Student: The target is cytochrome c from Aquaspirillaceae. Where does the antibody Fv sit on it?

Tutor: On loops rich in glycine and proline, and on neighbouring helices. All structures and binding effects here are model predictions, and experiments might show something different.

Student: The target sequence is: MKLRWMLSAATLLLLTQAQAADPKAVEAMMQKNGCFACHSVEQKIIGPSYRDVAKRYAGQPEMVAKLVTKVKNGGGGVWGNMGMPPHPTLKDDDIHAMIDWVLKH

The starting Fv is: VH: QITLKESGPTLVKPTQTLTLTCTFSGFSSSPKYLIDSWIRQPPGKALEWLASIFFNDQRVNNPSLKSRLTVTKDTSKNQVVLTMTNMDPVDTATYYCAREEQYEGSDTSTVIWGQGTLVTVSS VL: DIQMTQSPSSLSTSVGDRVTITCRASQDIENNLAWYQQKPGKAPKLLIYAANKLQSGVASRFSGSGSGTDFTFTISSLQPEDVATYFCQQIFKFPYTFGQGTKLEIK

Here is the predicted structure of the unmutated complex.
Amino acid sequence: MKLRWMLSAATLLLLTQAQAADPKAVEAMMQKNGCFACHSVEQKIIGPSYRDVAKRYAGQPEMVAKLVTKVKNGGGGVWGNMGMPPHPTLKDDDIHAMIDWVLKH
Amino acid sequence: QITLKESGPTLVKPTQTLTLTCTFSGFSSSPKYLIDSWIRQPPGKALEWLASIFFNDQRVNNPSLKSRLTVTKDTSKNQVVLTMTNMDPVDTATYYCAREEQYEGSDTSTVIWGQGTLVTVSS
Amino acid sequence: DIQMTQSPSSLSTSVGDRVTITCRASQDIENNLAWYQQKPGKAPKLLIYAANKLQSGVASRFSGSGSGTDFTFTISSLQPEDVATYFCQQIFKFPYTFGQGTKLEIK
């Protein structure tokens, strides 16, 4: 028990300065929260593909906070007619991790 | 082409619970994205959005009414149900259901409204 | 909540005239604005979405423009069947909100 906790803490530190989460853990969280019902990496479904989102916001680190707010509050945006549902129970840090994952594509 | 019809009581007393049913009929081509919404319009006033339910069962209620509203969906009956508790005379309005549909890969959506049902809240 | 302010509240004009209705949002809503037509005793009908895109099956005399906070709805040549109340709606942020409406009449 104690040794497994110590190894987990060391793994987290290797993900750098608390900003980088394990990509598989982020993907699982996105799946659990229904993100992939409307989005995929390569193709538009209802919402934009994550590749298109990453392309649109490339080089705009100031937009991360706005995108976190957008995921939290939902509604429409620059991508089309239909609104995204809100996610009021997601923690801002978790949404931030999801946005970081999206923007790496 | 689908059609929507609101059904339920047209007169309720203050403090009672209103239950309205939106029934969908006709055929559609199985859109990938659906939003079903309830909207009301008090006589002579602006439309007020009440609640929405998304195709993935996520739900949003107007914060001003959040604790009073419940939206449920019964896909086997092609119905969406609004429940609104603790009715008051200020809730007198025409109540509409509406559906927004969008198909995978399309840039456009279709919005279809029911005819509306007037609900009067009076002693 | 995002407030939507329409102007004018009512308008009376002649068949064939150009009609212009404005809608102002209390904050930037990008292009997330819809225009609805509501004829007396009928449900609202979507005419314009994404500020300037015409809904399928809607006559080409209807148009929209604007972005951010200031939006315009236009009927290029008023027809008798266009007697209705017109509403804007923002879908940028929940709760979705509507303008108070503009009642359009023919002289």

Numbering runs sequentially along each chain, without an antibody scheme. Heavy-chain Glu104 touches target Ile45, light-chain Ile91 makes a backbone hydrogen bond with target Gly76, and light-chain Tyr96 rests on target Gly75. What does heavy-chain Glu104→Ser with light-chain Ile91→Tyr/Tyr96→His do?

Tutor: Predicted affinity falls, so the start remains the working design. No reliable pose emerges to explain why.

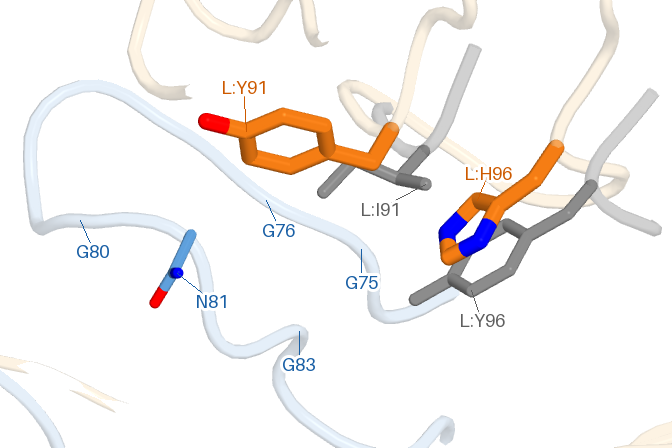
Light-chain Ile91→Tyr/Tyr96→His near target Gly75, Gly76 and Asn81, with old side chains gray, new ones orange and target residues blue. Here and below, any dashes link polar atoms that lie close in one sampled model; the discussion ignores those that don't recur across predictions.

Student: And heavy-chain Phe54→Gly/Ser109→Glu? The phenylalanine lies against target Met84 and Pro85; the serine hydrogen-bonds to target Asn81 and touches Met82.

Tutor: Predicted affinity falls sharply, with no trustworthy pose. Losing the ring or putting a charge beside target Met82 could each be costly.

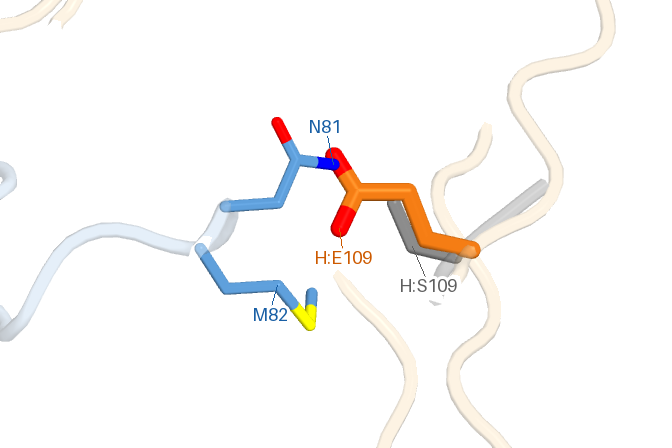
Heavy-chain Ser109→Glu, laid onto the earlier pose, beside target Asn81 and Met82.

Student: What about heavy-chain Glu104→Trp/Ser109→Thr, at those contacts with target Ile45, Asn81 and Met82?

Tutor: Predicted affinity holds about level, and neither mutation is kept. Tryptophan only grazes target Ile45. Threonine still touches target Met82 but drops the Asn81 hydrogen bond, which may be dispensable.

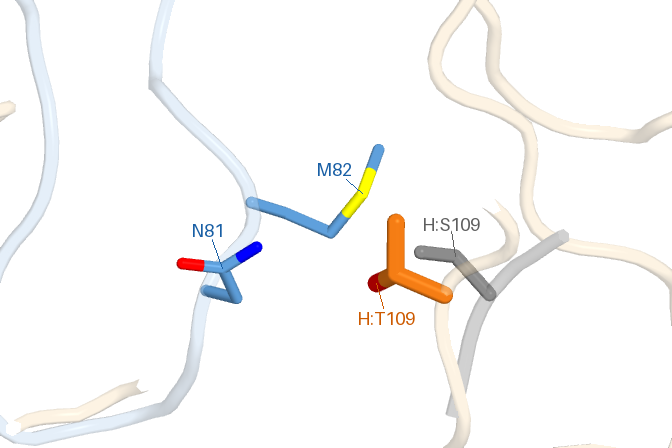
Heavy-chain Ser109→Thr beside target Asn81 and Met82.

Student: Heavy-chain Tyr33 and Gln102 both touch target Ile46 and Met82, and the tyrosine hydrogen-bonds to the target's Gly83 backbone. How does Tyr33→Phe/Gln102→Lys fare?

Tutor: The prediction hardly moves, so the working design stays. Phenylalanine, lacking the hydroxyl, loses that bond and meets target Ile45 and Ile46. Lysine preserves the packing but brings a like charge near target Lys44.

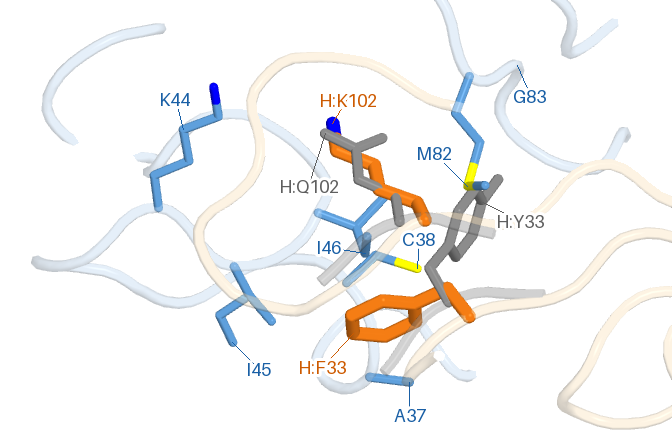
Heavy-chain Tyr33→Phe/Gln102→Lys with target Lys44, Ile45, Ile46 and Met82.

Student: Light-chain Phe92 hydrogen-bonds through its backbone to target Lys70. What happens with Phe92→Asp?

Tutor: Predicted affinity rises, and this becomes the working design. Aspartate keeps the bond and adds a salt bridge to target Lys70, while light-chain Glu30 gains one to target Arg56. A short polar side chain probably suits this positively charged edge better than an oily ring.

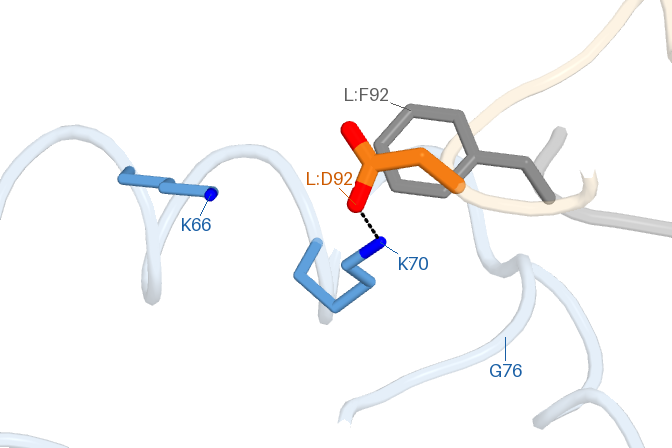
Light-chain Phe92→Asp with target Lys66, Lys70 and Gly76.

Student: And heavy-chain Arg59→Met, where the arginine has no lasting target contact?

Tutor: Predicted affinity is essentially unchanged, so arginine stays. Methionine finds no stable partner either, which likely explains the indifference.

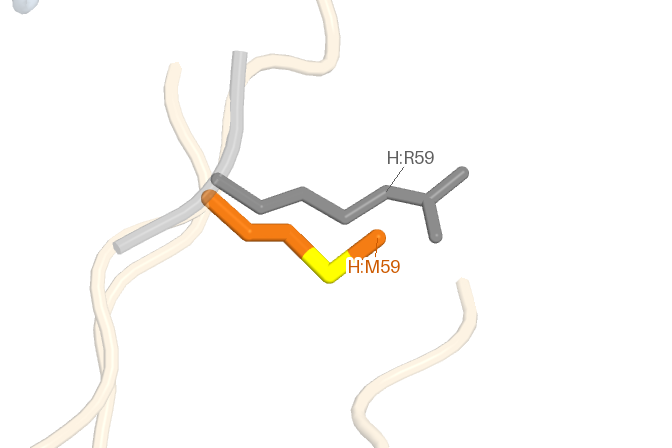
Heavy-chain Arg59→Met, with no target residue close enough to draw.

Student: Heavy-chain Phe54 now covers target Met84, Pro85 and Pro86, light-chain Asn31 touches target Val78, and light-chain Asp92 pairs with target Lys70. What of heavy-chain Phe54→Ile with light-chain Asn31→Ile/Asp92→Ser?

Tutor: There is a large fall in predicted affinity, and the pose is uncertain. Losing the ring is again a suspect, though the mutations cannot be separated.

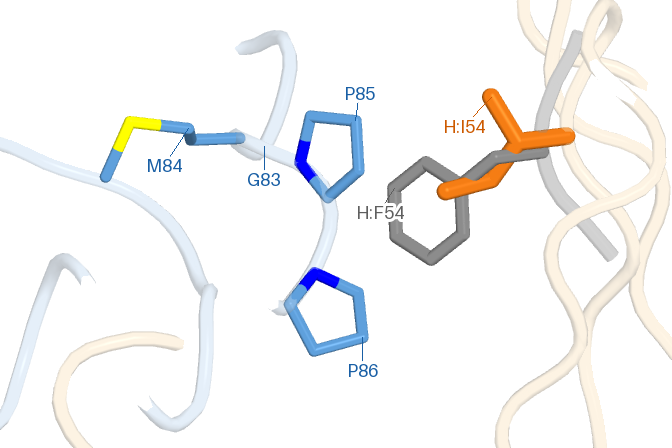
Heavy-chain Phe54→Ile, laid onto the earlier pose, by target Met84, Pro85 and Pro86.

Student: How about heavy-chain Val60→Tyr with light-chain Asn31→Arg? The old residues touch target Pro86 and Val78, respectively.

Tutor: Predicted affinity falls. Tyrosine still meets target Pro86, but arginine makes no persistent contact. Losing target Val78 may matter, as may the extra bulk beside the proline.

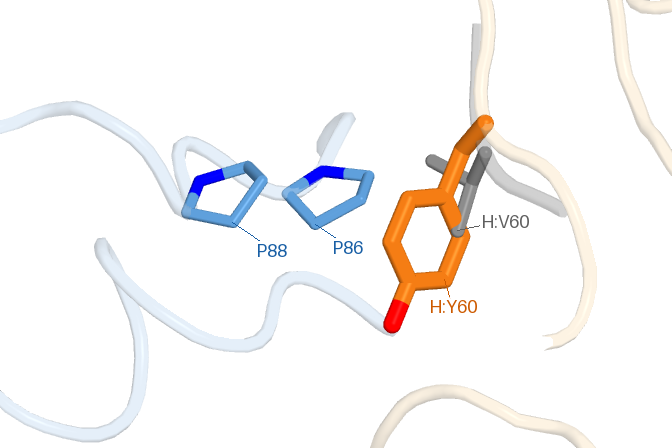
Heavy-chain Val60→Tyr near target Pro86 and Pro88, with the old binder laid onto the new pose.

Student: Light-chain Phe94 lies over target Gly74 and Gly75. What does Phe94→Ser do?

Tutor: It leaves predicted affinity about the same and is not kept. Serine loses those contacts, but the pose shifts and heavy-chain Lys32 reaches target Ile46, perhaps compensating.

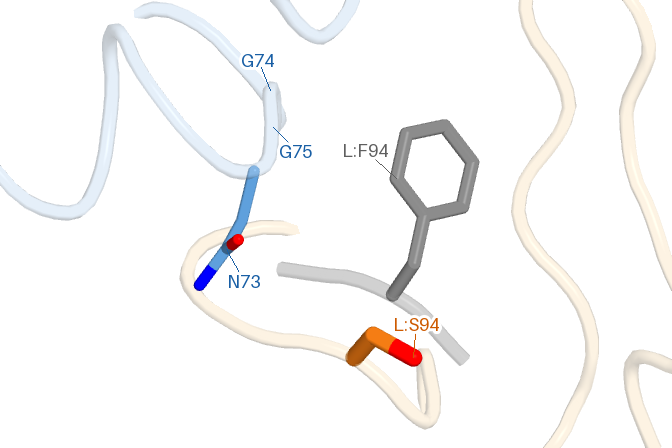
Light-chain Phe94→Ser beside target Asn73, Gly74 and Gly75.

Student: Consider heavy-chain Phe54→Gln/Glu100→Ala with light-chain Glu30→Ala. The ring covers target Met84 through Pro86, and heavy-chain Glu100 touches target Met82. Light-chain Glu30 forms salt bridges with target Arg56 and Lys66, hydrogen-bonds to target Tyr57 and touches Val78.

Tutor: Predicted affinity falls steeply, leaving no dependable pose. Removing ring packing and charge pairing together probably strips away too much.

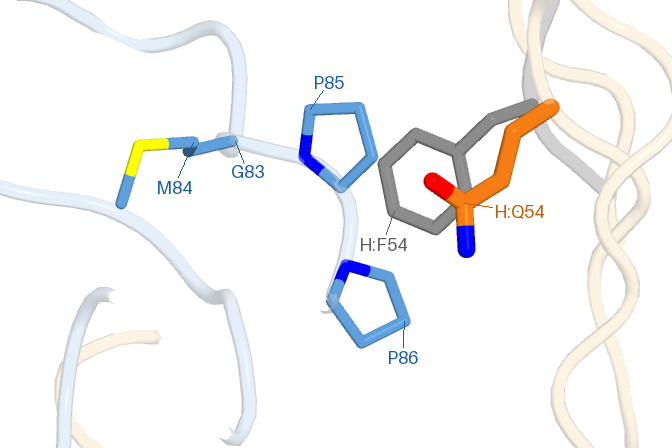
Heavy-chain Phe54→Gln, laid onto the earlier pose, by target Met84, Pro85 and Pro86.

Student: And heavy-chain Tyr33→Leu/Gln58→Tyr? The old tyrosine now hydrogen-bonds to the target's Ala37 backbone and touches its Cys38, Ile46 and Met82; the glutamine touches target Pro86.

Tutor: Here predicted affinity falls. The new tyrosine spans target Pro86 and Pro88, while leucine retains only target Ile46 and Met82. Since phenylalanine was tolerated, heavy-chain position 33 may prefer a ring, but neither mutation is isolated.

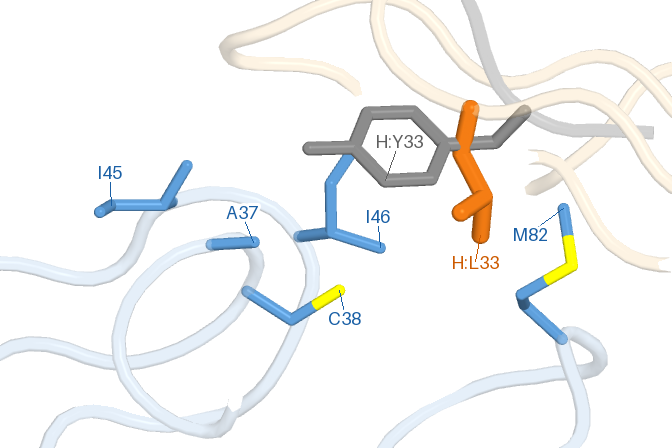
Heavy-chain Tyr33→Leu with target Ala37, Cys38, Ile46 and Met82.

Student: Light-chain Asn31 touches target Val78, and light-chain Asn32 sits against target Gly77, hydrogen-bonding to its backbone. What comes of Asn31→Phe/Asn32→Ala?

Tutor: Predicted affinity rises, and both join the working design. Phenylalanine leans on target Arg56, alanine meets target Gly77 without the hydrogen bond, and light-chain Glu30 gains contact with target Met63. A small residue may fit the glycine loop more easily, though either mutation could be responsible.

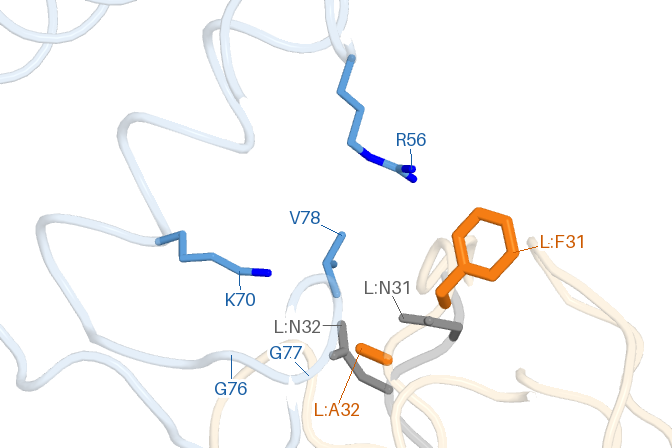
Light-chain Asn31→Phe/Asn32→Ala with target Arg56, Gly77 and Val78.

Student: What about heavy-chain Asn56→Gln/Tyr103→Asn with light-chain Asp92→Asn? In order, the old residues touch target Pro85, brush target Ile46, and form salt bridges with target Lys66 and Lys70.

Tutor: Predicted affinity stays roughly level, and none is adopted. Both heavy-chain replacements merely skim the target. Light-chain Asn92 has a backbone hydrogen bond to target Lys70 but no salt bridges, so being short and polar may matter there as much as charge.

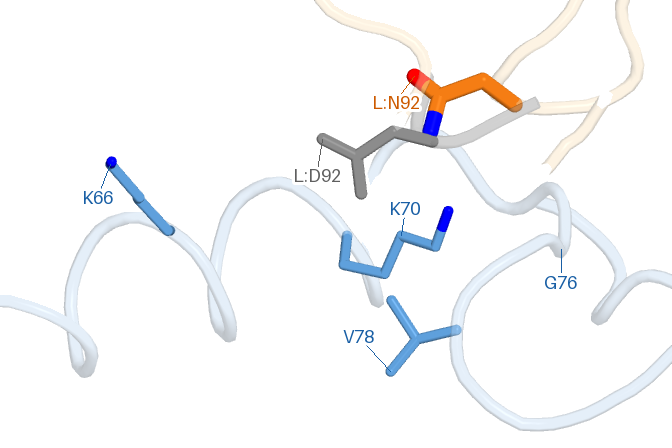
Light-chain Asp92→Asn with target Lys66, Lys70 and Gly76.

Student: Light-chain Phe31 rests on target Arg56. How does Phe31→Ile compare?

Tutor: Predicted affinity rises, making this the working design. Isoleucine settles against target Val78, and light-chain Phe94 gains a backbone hydrogen bond with target Gly74. The branched hydrocarbon is plausibly a good match for valine. The earlier fall involving this isoleucine therefore probably came from its companion mutations.

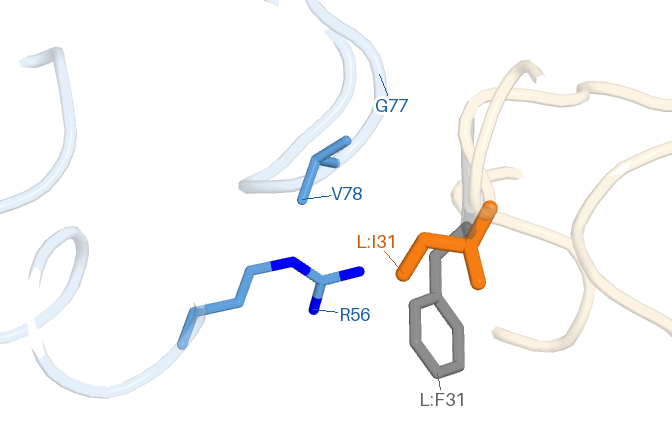
Light-chain Phe31→Ile with target Arg56, Gly77 and Val78.

Student: And heavy-chain Gln102→Ser with light-chain Ile31→Lys/Asp92→Glu? The glutamine touches target Ile46 and Met82, and the isoleucine target Val78. The aspartate pairs with target Lys66 and Lys70 and shares a backbone hydrogen bond with target Gly76.

Tutor: That design's predicted affinity falls. Serine keeps its contacts, and glutamate keeps the salt bridges but loses the backbone bond. Lysine leaves target Val78 and scarcely reaches Gly77. Like arginine earlier, it may be poorly suited near target Arg56.

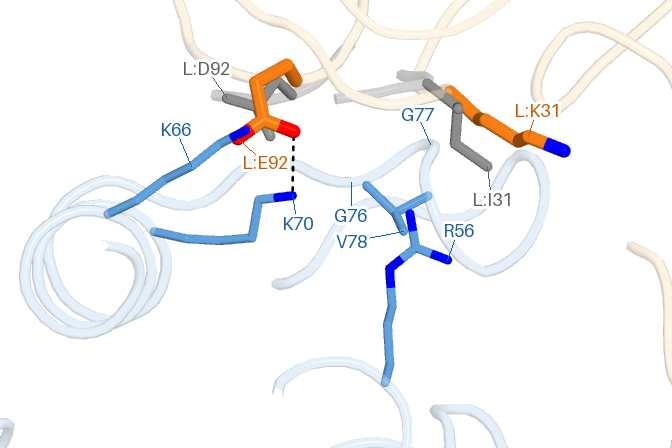
Light-chain Ile31→Lys/Asp92→Glu with target Arg56, Lys66, Lys70 and Val78.

Student: What of heavy-chain Val60→Ala with light-chain Ile91→Ala/Phe94→Tyr? The valine touches target Pro86. The isoleucine contacts target Gly77 and Asn81, the phenylalanine covers target Gly74 and Gly75, and their backbones hydrogen-bond to target Gly76 and Gly74, respectively.

Tutor: Predicted affinity rises, and all three are kept. Heavy-chain Ala60 and light-chain Tyr94 preserve the old contacts, light-chain Ala91 retains only its backbone bond, and heavy-chain Phe54 loses target Met84. These contacts do not explain the gain.

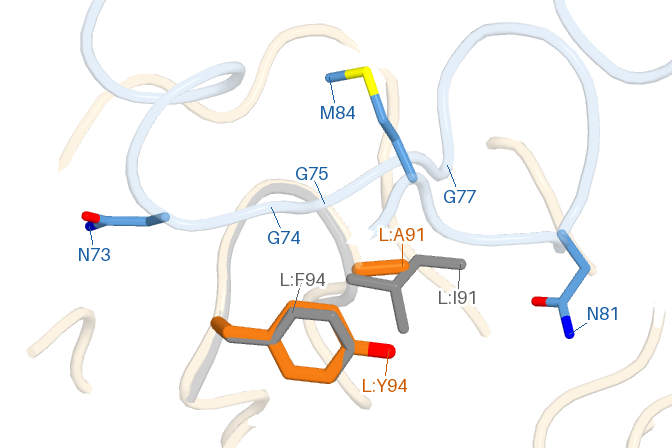
Light-chain Ile91→Ala/Phe94→Tyr with target Gly74, Gly75, Gly77 and Asn81.

Student: Which design is best overall?

Tutor: This one, with predicted affinity far above the start. It carries heavy-chain Val60→Ala and light-chain Asn31→Ile/Asn32→Ala/Ile91→Ala/Phe92→Asp/Phe94→Tyr, and its interface is modelled with confidence.

Its sequence is: VH: QITLKESGPTLVKPTQTLTLTCTFSGFSSSPKYLIDSWIRQPPGKALEWLASIFFNDQRANNPSLKSRLTVTKDTSKNQVVLTMTNMDPVDTATYYCAREEQYEGSDTSTVIWGQGTLVTVSS VL: DIQMTQSPSSLSTSVGDRVTITCRASQDIEIALAWYQQKPGKAPKLLIYAANKLQSGVASRFSGSGSGTDFTFTISSLQPEDVATYFCQQADKYPYTFGQGTKLEIK

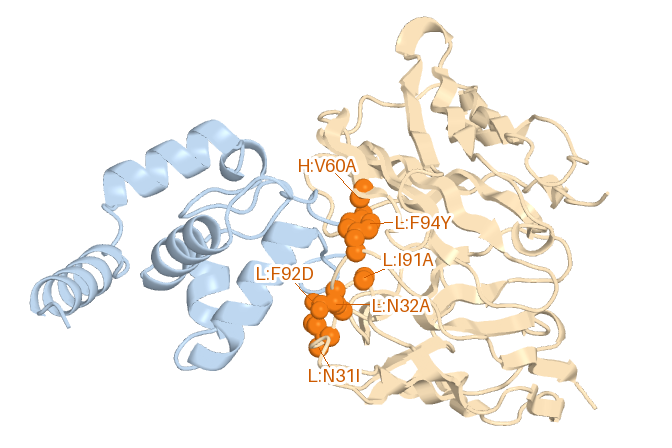
The whole final complex, with the target pale blue, the binder pale orange and side chains that differ from the start as orange spheres.

Student: So what does this target want from a binder?

Tutor: On the light chain, the predictions most clearly favor Ile31 against target Val78 and a short polar residue such as Asp92 beside target Lys70, since each helps as a lone mutation. Acidic light-chain Asp28 and Glu30 complement target Lys66 and Arg56. Along the target's glycines, whose backbone is easy to approach, the favored combination is small residues at light-chain 32 and 91 with tyrosine at 94, supported by backbone hydrogen bonds.

On the heavy chain, the predictions favor keeping aromatic rings: Phe54 on target Pro85 and Pro86, and Tyr33 on target Cys38 and Ile46. Alanine suffices at heavy-chain 60. They disfavor removing either ring, placing a positive charge at light-chain 31, or putting tyrosine at heavy-chain 60 or light-chain 91, though these cautions all come from designs with several mutations.